Mutations in a minibinder against a bacterial glycogen-binding domain protein

The starting design is an 89-residue helical minibinder that rests its third and fourth helices against strands and loops of the target, a bacterial AMP-activated protein kinase glycogen-binding domain-containing protein. All structures and binding effects described here are computed predictions, and none has been measured.

Target sequence: MVHVDPTGKATFRFRHATKGPVFLVGDFCHWHIDHLPMRKVSDSEWVLMMRLPPGTFEFRYFADGTWCTDYASFGVTRNRFGDYNSVLRVPKVRPAIAEPERVHLPQATRLAASA

Starting binder sequence: MSVEEELRILREIYDEVAEIIDSGLSLEEYKEALKRIVRAYSPYGVDVTEDDVNYAANKARAEKKSDNLIVIHFLRRLERVIREVEAQQ

Structure prediction before any mutation:
């Protein structure tokens, strides 16, 4: 699973129990297997956060000698090697058109930025 | 760059890569040989990079077969890129 906020901060979550470390592998590490080790946050959850420029990025997880594709979030794409890789899309942040400050609810409400 | 020039460059890369497929190298030696070829052509900006060599190496390691499987995977990617550029003519 991957989530990206409007500023380009991506949070990757790998929810499986593993015997060894989990690596995030993709365009952003030039497909080097060991460059992006994930942080273990529980017996069955690994997390990595990174800031990415606008664009589309392909990635996979490497865990226990096995390549794992995340079919959720932004889905998958078939690449020129014939594999299905996970996709992350980081939107381009638009320059703010002066949006007025608005408070609409008793809870804090964030202004929506368009992509 | 024109489509015709892009195809010429891609076909030159393909031919150089195909020439080494039966060289009897280890996977890591093939990886370095492929990167050397790719670097020589990087100034032309065609859609073939050292990242693609790394990807092909990852794929070949997972299959645990002959060491030259990296070259086979890399050639298949090159064929796909060439066909995509040909379709632009």
């Amino acid at each position: 699973m991957v989530h990206v906020d409007p500023t380009g901060k991506a949070t990757f979550r790998f929810r499986h129990a593993t015997k060894g470390p989990v690596f995030l592998v993709g365009d952003f590490c030039h497909w080097h297997i060991d460059h992006l080790p994930m942080r273990k946050v529980s017996d069955s959850e690994w997390v990595l956060m990174m800031r990415l420029p606008p664009g589309t990025f392909e990635f996979r997880y490497f865990a226990d000698g096995t390549w794992c594709t995340d079919y959720a979030s932004f889905g998958v794409t078939r690449n020129r090697f014939g594999d299905y890789n996970s996709v992350l899309r980081v939107p381009k942040v638009r320059p703010a058109i002066a949006e007025p400050e608005r408070v609409h609810l008793p809870q804090a409400t964030r202004l929506a930025a368009s992509a | 760059m024109s489509v015709e020039e892009e195809l010429r460059i891609l076909r030159e890369i393909y031919d150089e890569v195909a020439e080494i497929i039966d060289s009897g190298l280890s996977l890591e030696e093939y990886k370095e040989a492929l990167k050397r070829i790719v670097r020589a052509y990087s100034p032309y900006g065609v859609d073939v990079t050292e990242d693609d060599v790394n990807y092909a190496a990852n794929k070949a390691r997972a299959e645990k077969k002959s060491d030259n499987l990296i070259v086979i995977h890399f050639l298949r990617r090159l064929e796909r890129v060439i066909r995509e550029v040909e379709a632009q003519q």

Helix 3 supplies most of the interface. Its Y55 lies against target W31, F81, D83 and N85 and hydrogen bonds to target N79, D83 and N85. Binder D51, N54 and N58 hydrogen bond to the target loop bearing H30 and W31, while binder D52 and A56 touch target F81 and binder K59 pairs with target D83. Binder D47, in a loop, joins R77, R80, V81 and E84 of helix 4 around the target's own R80. Each design is compared with its parent, the best design so far, and mutations always refer to the binder.

Design 1 combines D47W, D51N and D52E. In the parent, these aspartates respectively form a salt bridge with target R80, hydrogen bond to target H30 and touch target F81. Predicted affinity is far lower. No reliable bound arrangement emerges, so the new contacts are unknown. Losing the charges at 47 and 51 is a plausible cause, but the three effects cannot be separated.

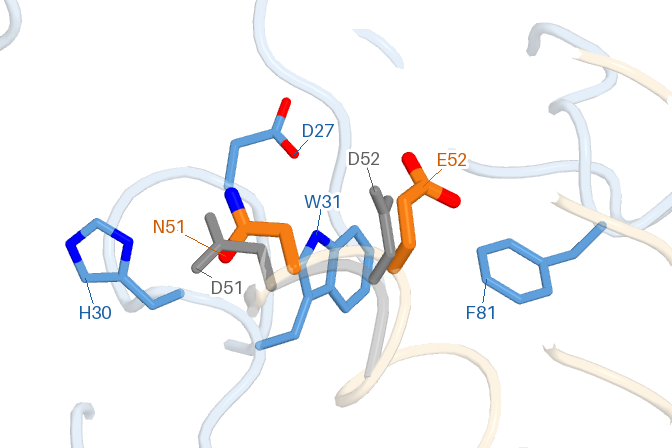
D51N and D52E laid onto the parent's pose, with old side chains in gray, new ones in orange and target D27, H30, W31 and F81 in blue. Here and below, any dashes link polar atoms that lie close in one sampled model; the description keeps to bonds found in a majority of the models.

Design 2 carries N58G and A62P. Binder N58 hydrogen bonds to the backbone of target W31 and touches target I33 and W67, whereas binder A62 only grazes that W67. The modelled interaction gets much weaker, and the binder cannot be placed with confidence. Glycine has no side chain to make the hydrogen bond, and either substitution could unsettle helix 3.

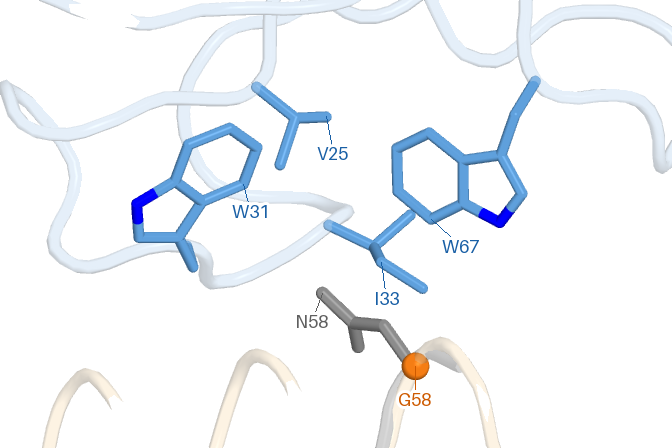
N58G overlaid on the parent's pose, with target V25, W31, I33 and W67.

Design 3 introduces S23A and T49S at two loop positions that make no steady contact with the target. Predicted affinity is higher, and both mutations are carried forward. Neither new residue makes a lasting contact either, so the contacts do not explain the gain.

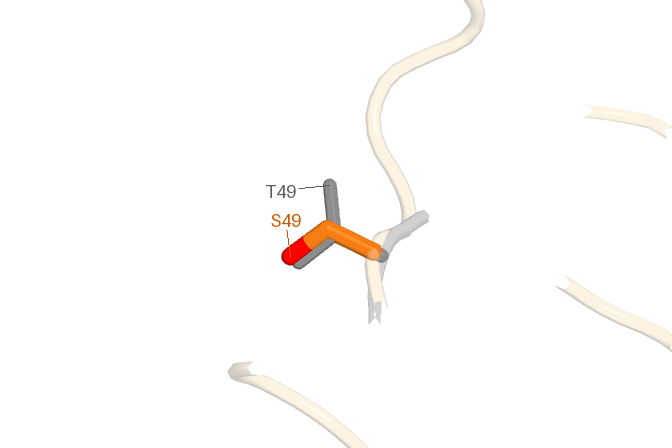
T49S, with no target residue near enough to be drawn.

Design 4 makes the single mutation R77F in helix 4, where the arginine lies against target R80 and F81 and brings its positive charge close to the former. The modelled interface improves, and this design becomes the parent. Binder F77 touches the same two residues, and new hydrogen bonds involving backbone atoms link binder D47 to target R80 and binder N58 to target W67. Phenylalanine probably relieves the charge repulsion while offering a flat face suited to both an arginine and another aromatic ring.

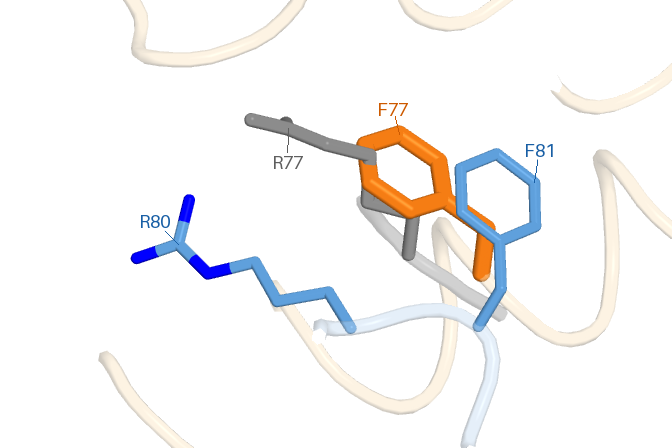
R77F beside target R80 and F81.

Design 5 pairs N54I with K59W. Binder N54 hydrogen bonds to the backbone of target H30 and touches target W31, and binder K59 forms a salt bridge with target D83. The modelled interface deteriorates sharply. The isoleucine meets target W31 and H32 and the tryptophan meets target F81, but both polar links are gone. Binder R80 also gains contact with target F81, while binder Y55 loses its packing against target D83. The added hydrophobic surface apparently fails to replace the polar pairings.

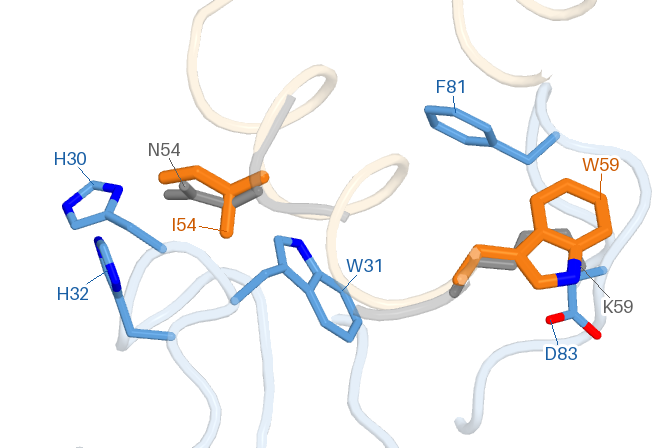
N54I and K59W with target H30, W31, H32, F81 and D83.

Design 6 brings together E12Q, A62P and R80Q. Binder E12 has no steady target contact, and binder A62 just brushes target F62, G65 and W67. Binder R80 touches target R80, hydrogen bonds to its backbone and lies near the like charge of target R78. The modelled interaction gets stronger, and all three mutations are kept. The proline rests on target W67 and binder Q80 stays against target R80, although the backbone hydrogen bond between binder D47 and that arginine is lost. Binder Q12 remains out of contact. Less repulsion and better packing are both plausible contributors, and neither is isolated. That proline is tolerated here suggests N58G was the greater liability in design 2.

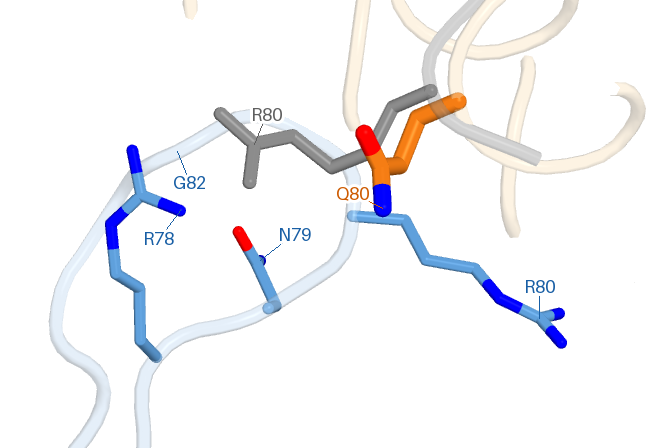
Binder R80Q with target R78, N79, R80 and G82.

Design 7 contains D51S and F77L, replacing the aspartate that hydrogen bonds to target H30 and the ring that lies against target R80 and F81. Predicted affinity falls steeply, and the prediction yields no dependable pose. Serine may be too short to reach the histidine, and leucine lacks an aromatic face; either change could be responsible.

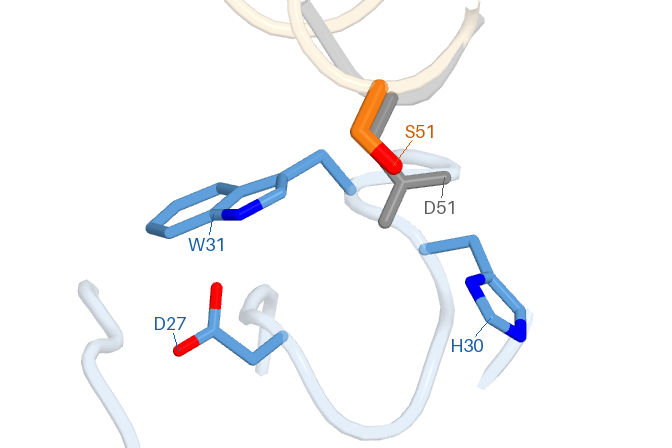
D51S placed on the parent's pose, near target D27, H30 and W31.

Design 8 changes three acidic residues through D47E, D51R and E84R. Binder D47 and E84 both form salt bridges with target R80, and binder D51 bonds to target H30. The result is a far weaker modelled interaction, with the binder's position left uncertain. The two charge reversals are likely suspects, particularly the one that would set an arginine beside target R80.

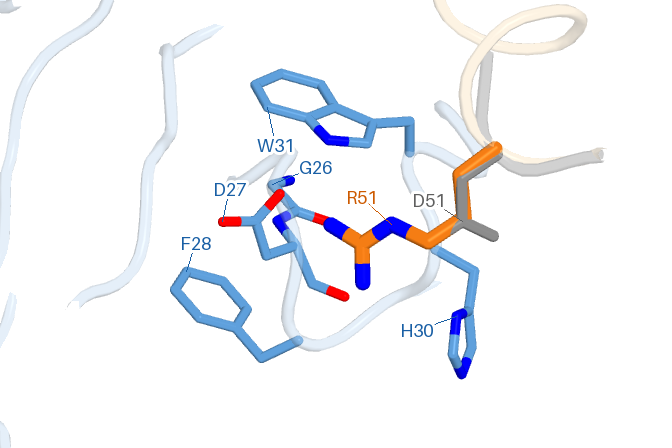
D51R superimposed on the parent's pose, with target G26, D27, F28, H30 and W31.

Design 9 carries A56V, V71K and V81R. Binder A56 touches target F81, binder V81 touches target R80, and binder V71 has no regular partner on the target. The modelled interface deteriorates greatly. The new valine still meets target F81 and the lysine makes no steady contact, but binder R81 puts a positive charge near target R80. Although binder D47 and D52 gain interactions with that target arginine, binder Y55, K59 and P62 lose packing against target N85, F81 and W67, respectively. Charge repulsion and a shift in the seating of helix 3 may both contribute.

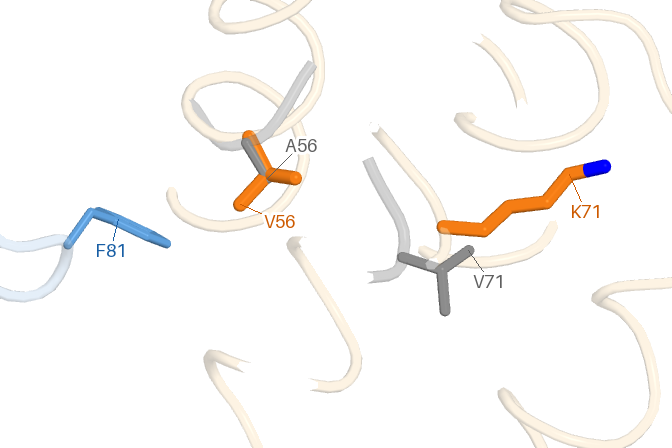
A56V and V71K, with target F81.

Design 10 combines K35R, F77W and V81E. Binder K35 only skims target H32, binder F77 contacts target R80 and F81, and binder V81 leans on target R80. Predicted affinity is much lower. The residues at 35 and 77 keep their partners and the glutamate forms a salt bridge with target R80, while binder Q80 loses its packing there. These contacts do not readily explain so large a loss. The bigger ring may fit less well, or the glutamate may pay more for shedding water than its salt bridge returns.

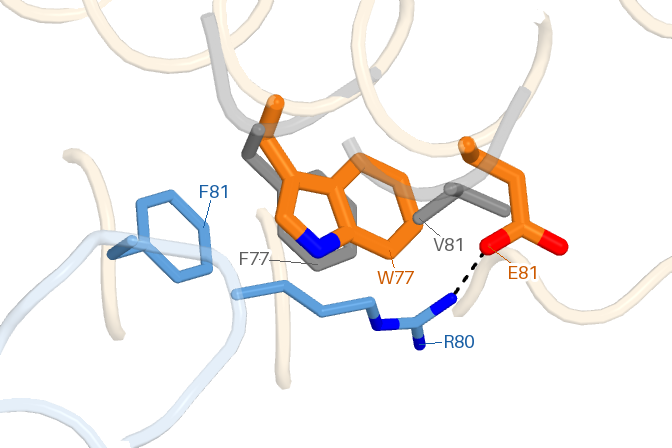
F77W and V81E next to target R80 and F81.

Design 11 introduces D47N, N58D and K59F. Binder D47 and K59 form salt bridges with target R80 and D83, respectively, and binder N58 hydrogen bonds to target W31 and W67. The modelled interaction weakens drastically, leaving no trustworthy arrangement to inspect. Neutral residues cannot preserve the salt bridges, and aspartate lacks the hydrogen bond donor of the asparagine side chain, so several polar links probably fail together.

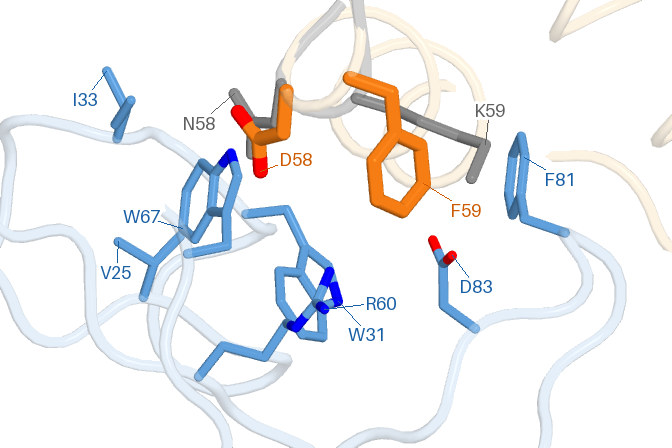
N58D and K59F laid onto the parent's pose, with target residues including W31, W67, F81 and D83.

Design 12 makes N58F alone, replacing the asparagine that bonds to the backbone of target W31 and sits against target W67. Predicted affinity drops far below the parent's. The ring touches target V25, W31, I33, R60, F62 and W67, and nearby binder residues gain packing too, but the hydrogen bonds at 58 disappear. This position appears to need the amide's specific bonding more than broad contact, which also fits the designs with glycine and aspartate.

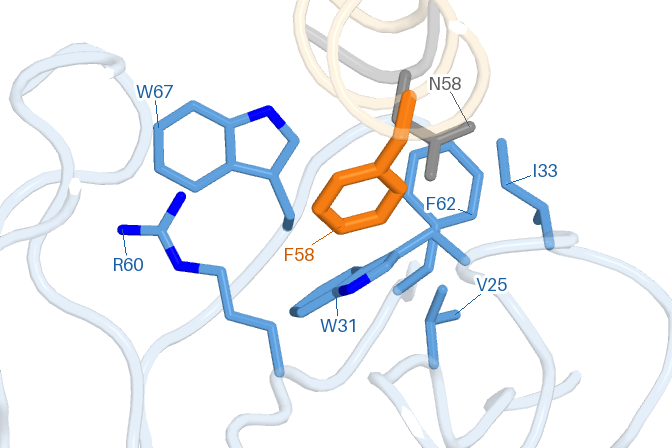
N58F among target V25, W31, I33, R60, F62 and W67.

Design 13 applies A56F to the alanine that touches target F81. The modelled interface deteriorates severely, and no convincing pose is found. A methyl group already reaches the target ring, so a much larger side chain probably keeps helix 3 from seating.

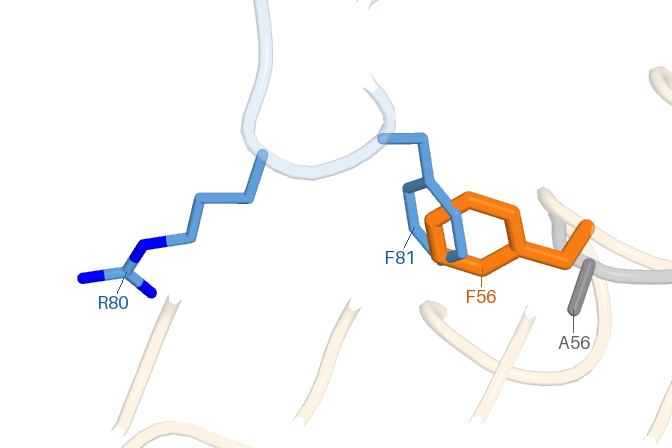
A56F overlaid on the parent's pose, beside target R80 and F81.

Design 14 carries Y55H, at the tyrosine that contacts target W31 and F81 and hydrogen bonds to target N79, D83 and N85. The modelled interaction becomes much weaker. Histidine still touches both aromatic residues and hydrogen bonds to target W31, but makes none of the tyrosine's polar links. Binder D52 and E84 also lose packing against target F81 and R80, respectively. The shorter ring presumably cannot reach the site that the tyrosine hydroxyl fills.

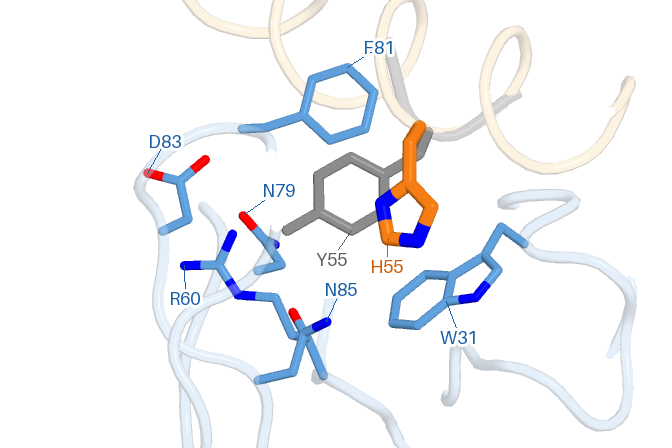
Y55H with target W31, R60, N79, F81, D83 and N85.

Design 15 pairs S42R in helix 2 with S49T, which restores the starting loop residue. Neither serine contacts the target consistently. Predicted affinity is essentially unchanged, and the parent is retained. The new residues likewise find no steady partner. This hints that serine at 49 was not essential to the gain in design 3, although S42R clouds the comparison.

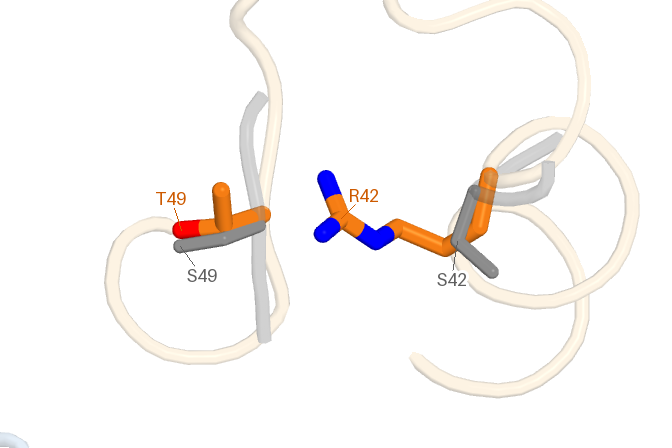
S49T and S42R, with no target residue close enough to show.

Design 16 combines K35L and A56W, where the lysine makes only glancing contact with target H32 and the alanine meets target F81. A large fall in predicted affinity follows, and the binder has no reliable placement. Crowding at 56 would agree with the result for A56F, though a contribution from K35L cannot be excluded.

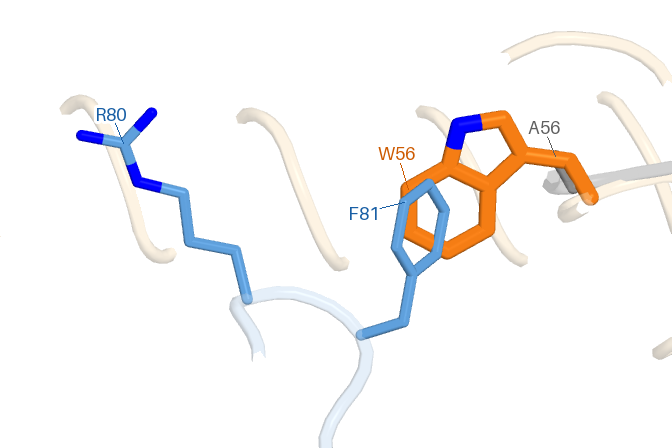
A56W placed on the parent's pose, with target R80 and F81.

Design 17 makes D51E, lengthening by one methylene the side chain that touches and hydrogen bonds to target H30. The modelled interaction gets far weaker. Glutamate keeps both contacts but brings its negative charge close to target D27. Repulsion is the likely cost, suggesting that aspartate is just long enough to reach the histidine while staying clear of the acid.

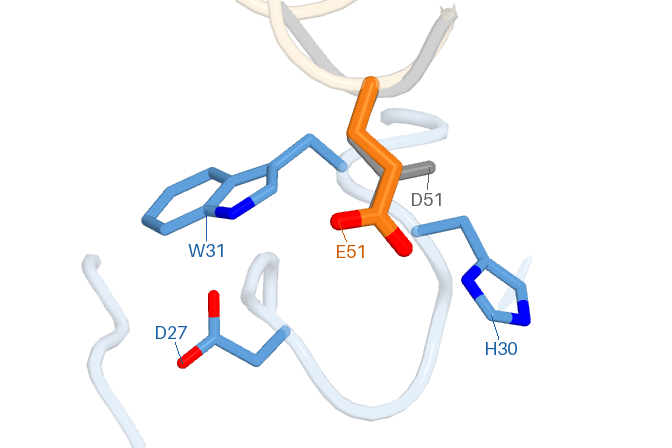
D51E near target D27, H30 and W31.

Design 18 introduces E84M at the glutamate that lies along target R80 and forms a salt bridge with it. Predicted affinity is much lower, and the complex is too uncertain for contacts to be assigned. Methionine has similar reach but no charge, which points to the salt bridge as the important feature.

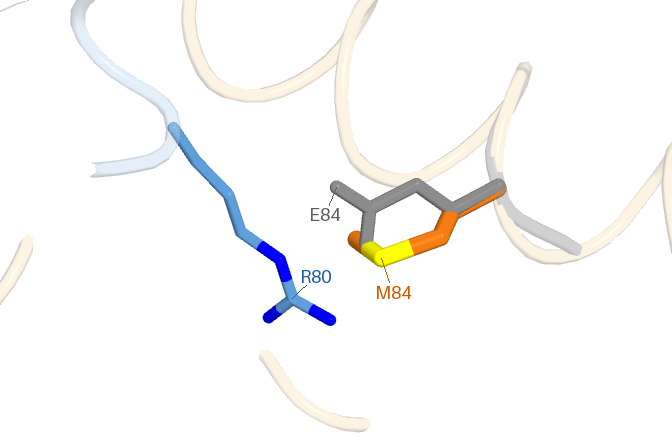
E84M superimposed on the parent's pose, beside target R80.

Design 19 carries P62E, replacing the proline that rests on target W67. The modelled interface deteriorates. Glutamate still touches the tryptophan, but the backbone hydrogen bond between binder N58 and target W67 is lost. The compact, nonpolar proline may suit the aromatic surface better and help position this part of helix 3.

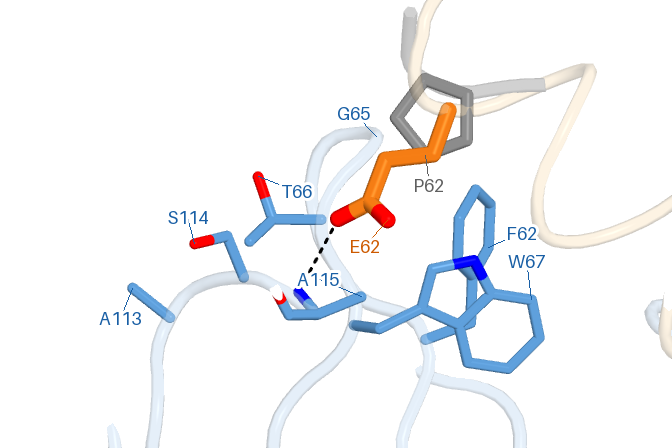
P62E with nearby target residues, including F62, G65, T66 and W67.

The best design overall is design 6, which carries E12Q, S23A, T49S, A62P, R77F and R80Q. Its predicted affinity is far higher than that of the starting design, and its interface is modelled with confidence.

Final binder sequence: MSVEEELRILRQIYDEVAEIIDAGLSLEEYKEALKRIVRAYSPYGVDVSEDDVNYAANKARPEKKSDNLIVIHFLRFLEQVIREVEAQQ

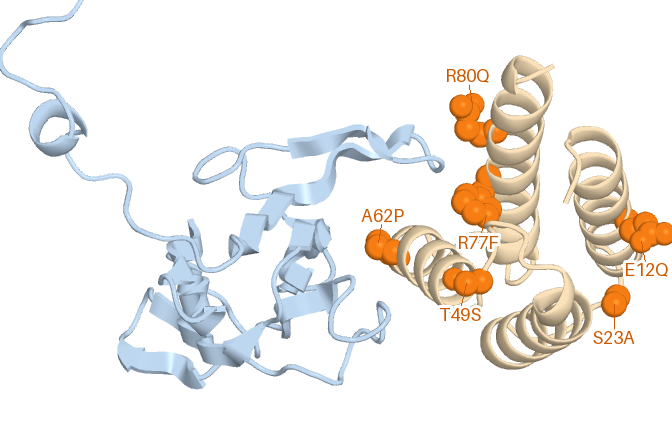
The whole final complex, with the target in pale blue, the binder in pale orange and side chains that differ from the start as orange spheres.

The predictions favor a helix 3 whose polar side chains match the target in both length and chemistry. Single mutations support aspartate at binder 51 for target H30, tyrosine at 55 for target N79, D83 and N85, asparagine at 58 for the backbone of target W31, a small alanine at 56 against target F81, and proline over glutamate at 62 against target W67. Binder N54 and K59 also appear worth keeping, although they were changed only in combination.

Around target R80, the predictions favor glutamate at binder 84 and phenylalanine at 77, with less direct support for aspartate at 47, glutamine at 80 and valine at 81. They disfavor positive charge near target R78 and R80, a longer acid near target D27, bulk at binder 56, and trading hydrogen bonds or salt bridges for extra hydrophobic contact.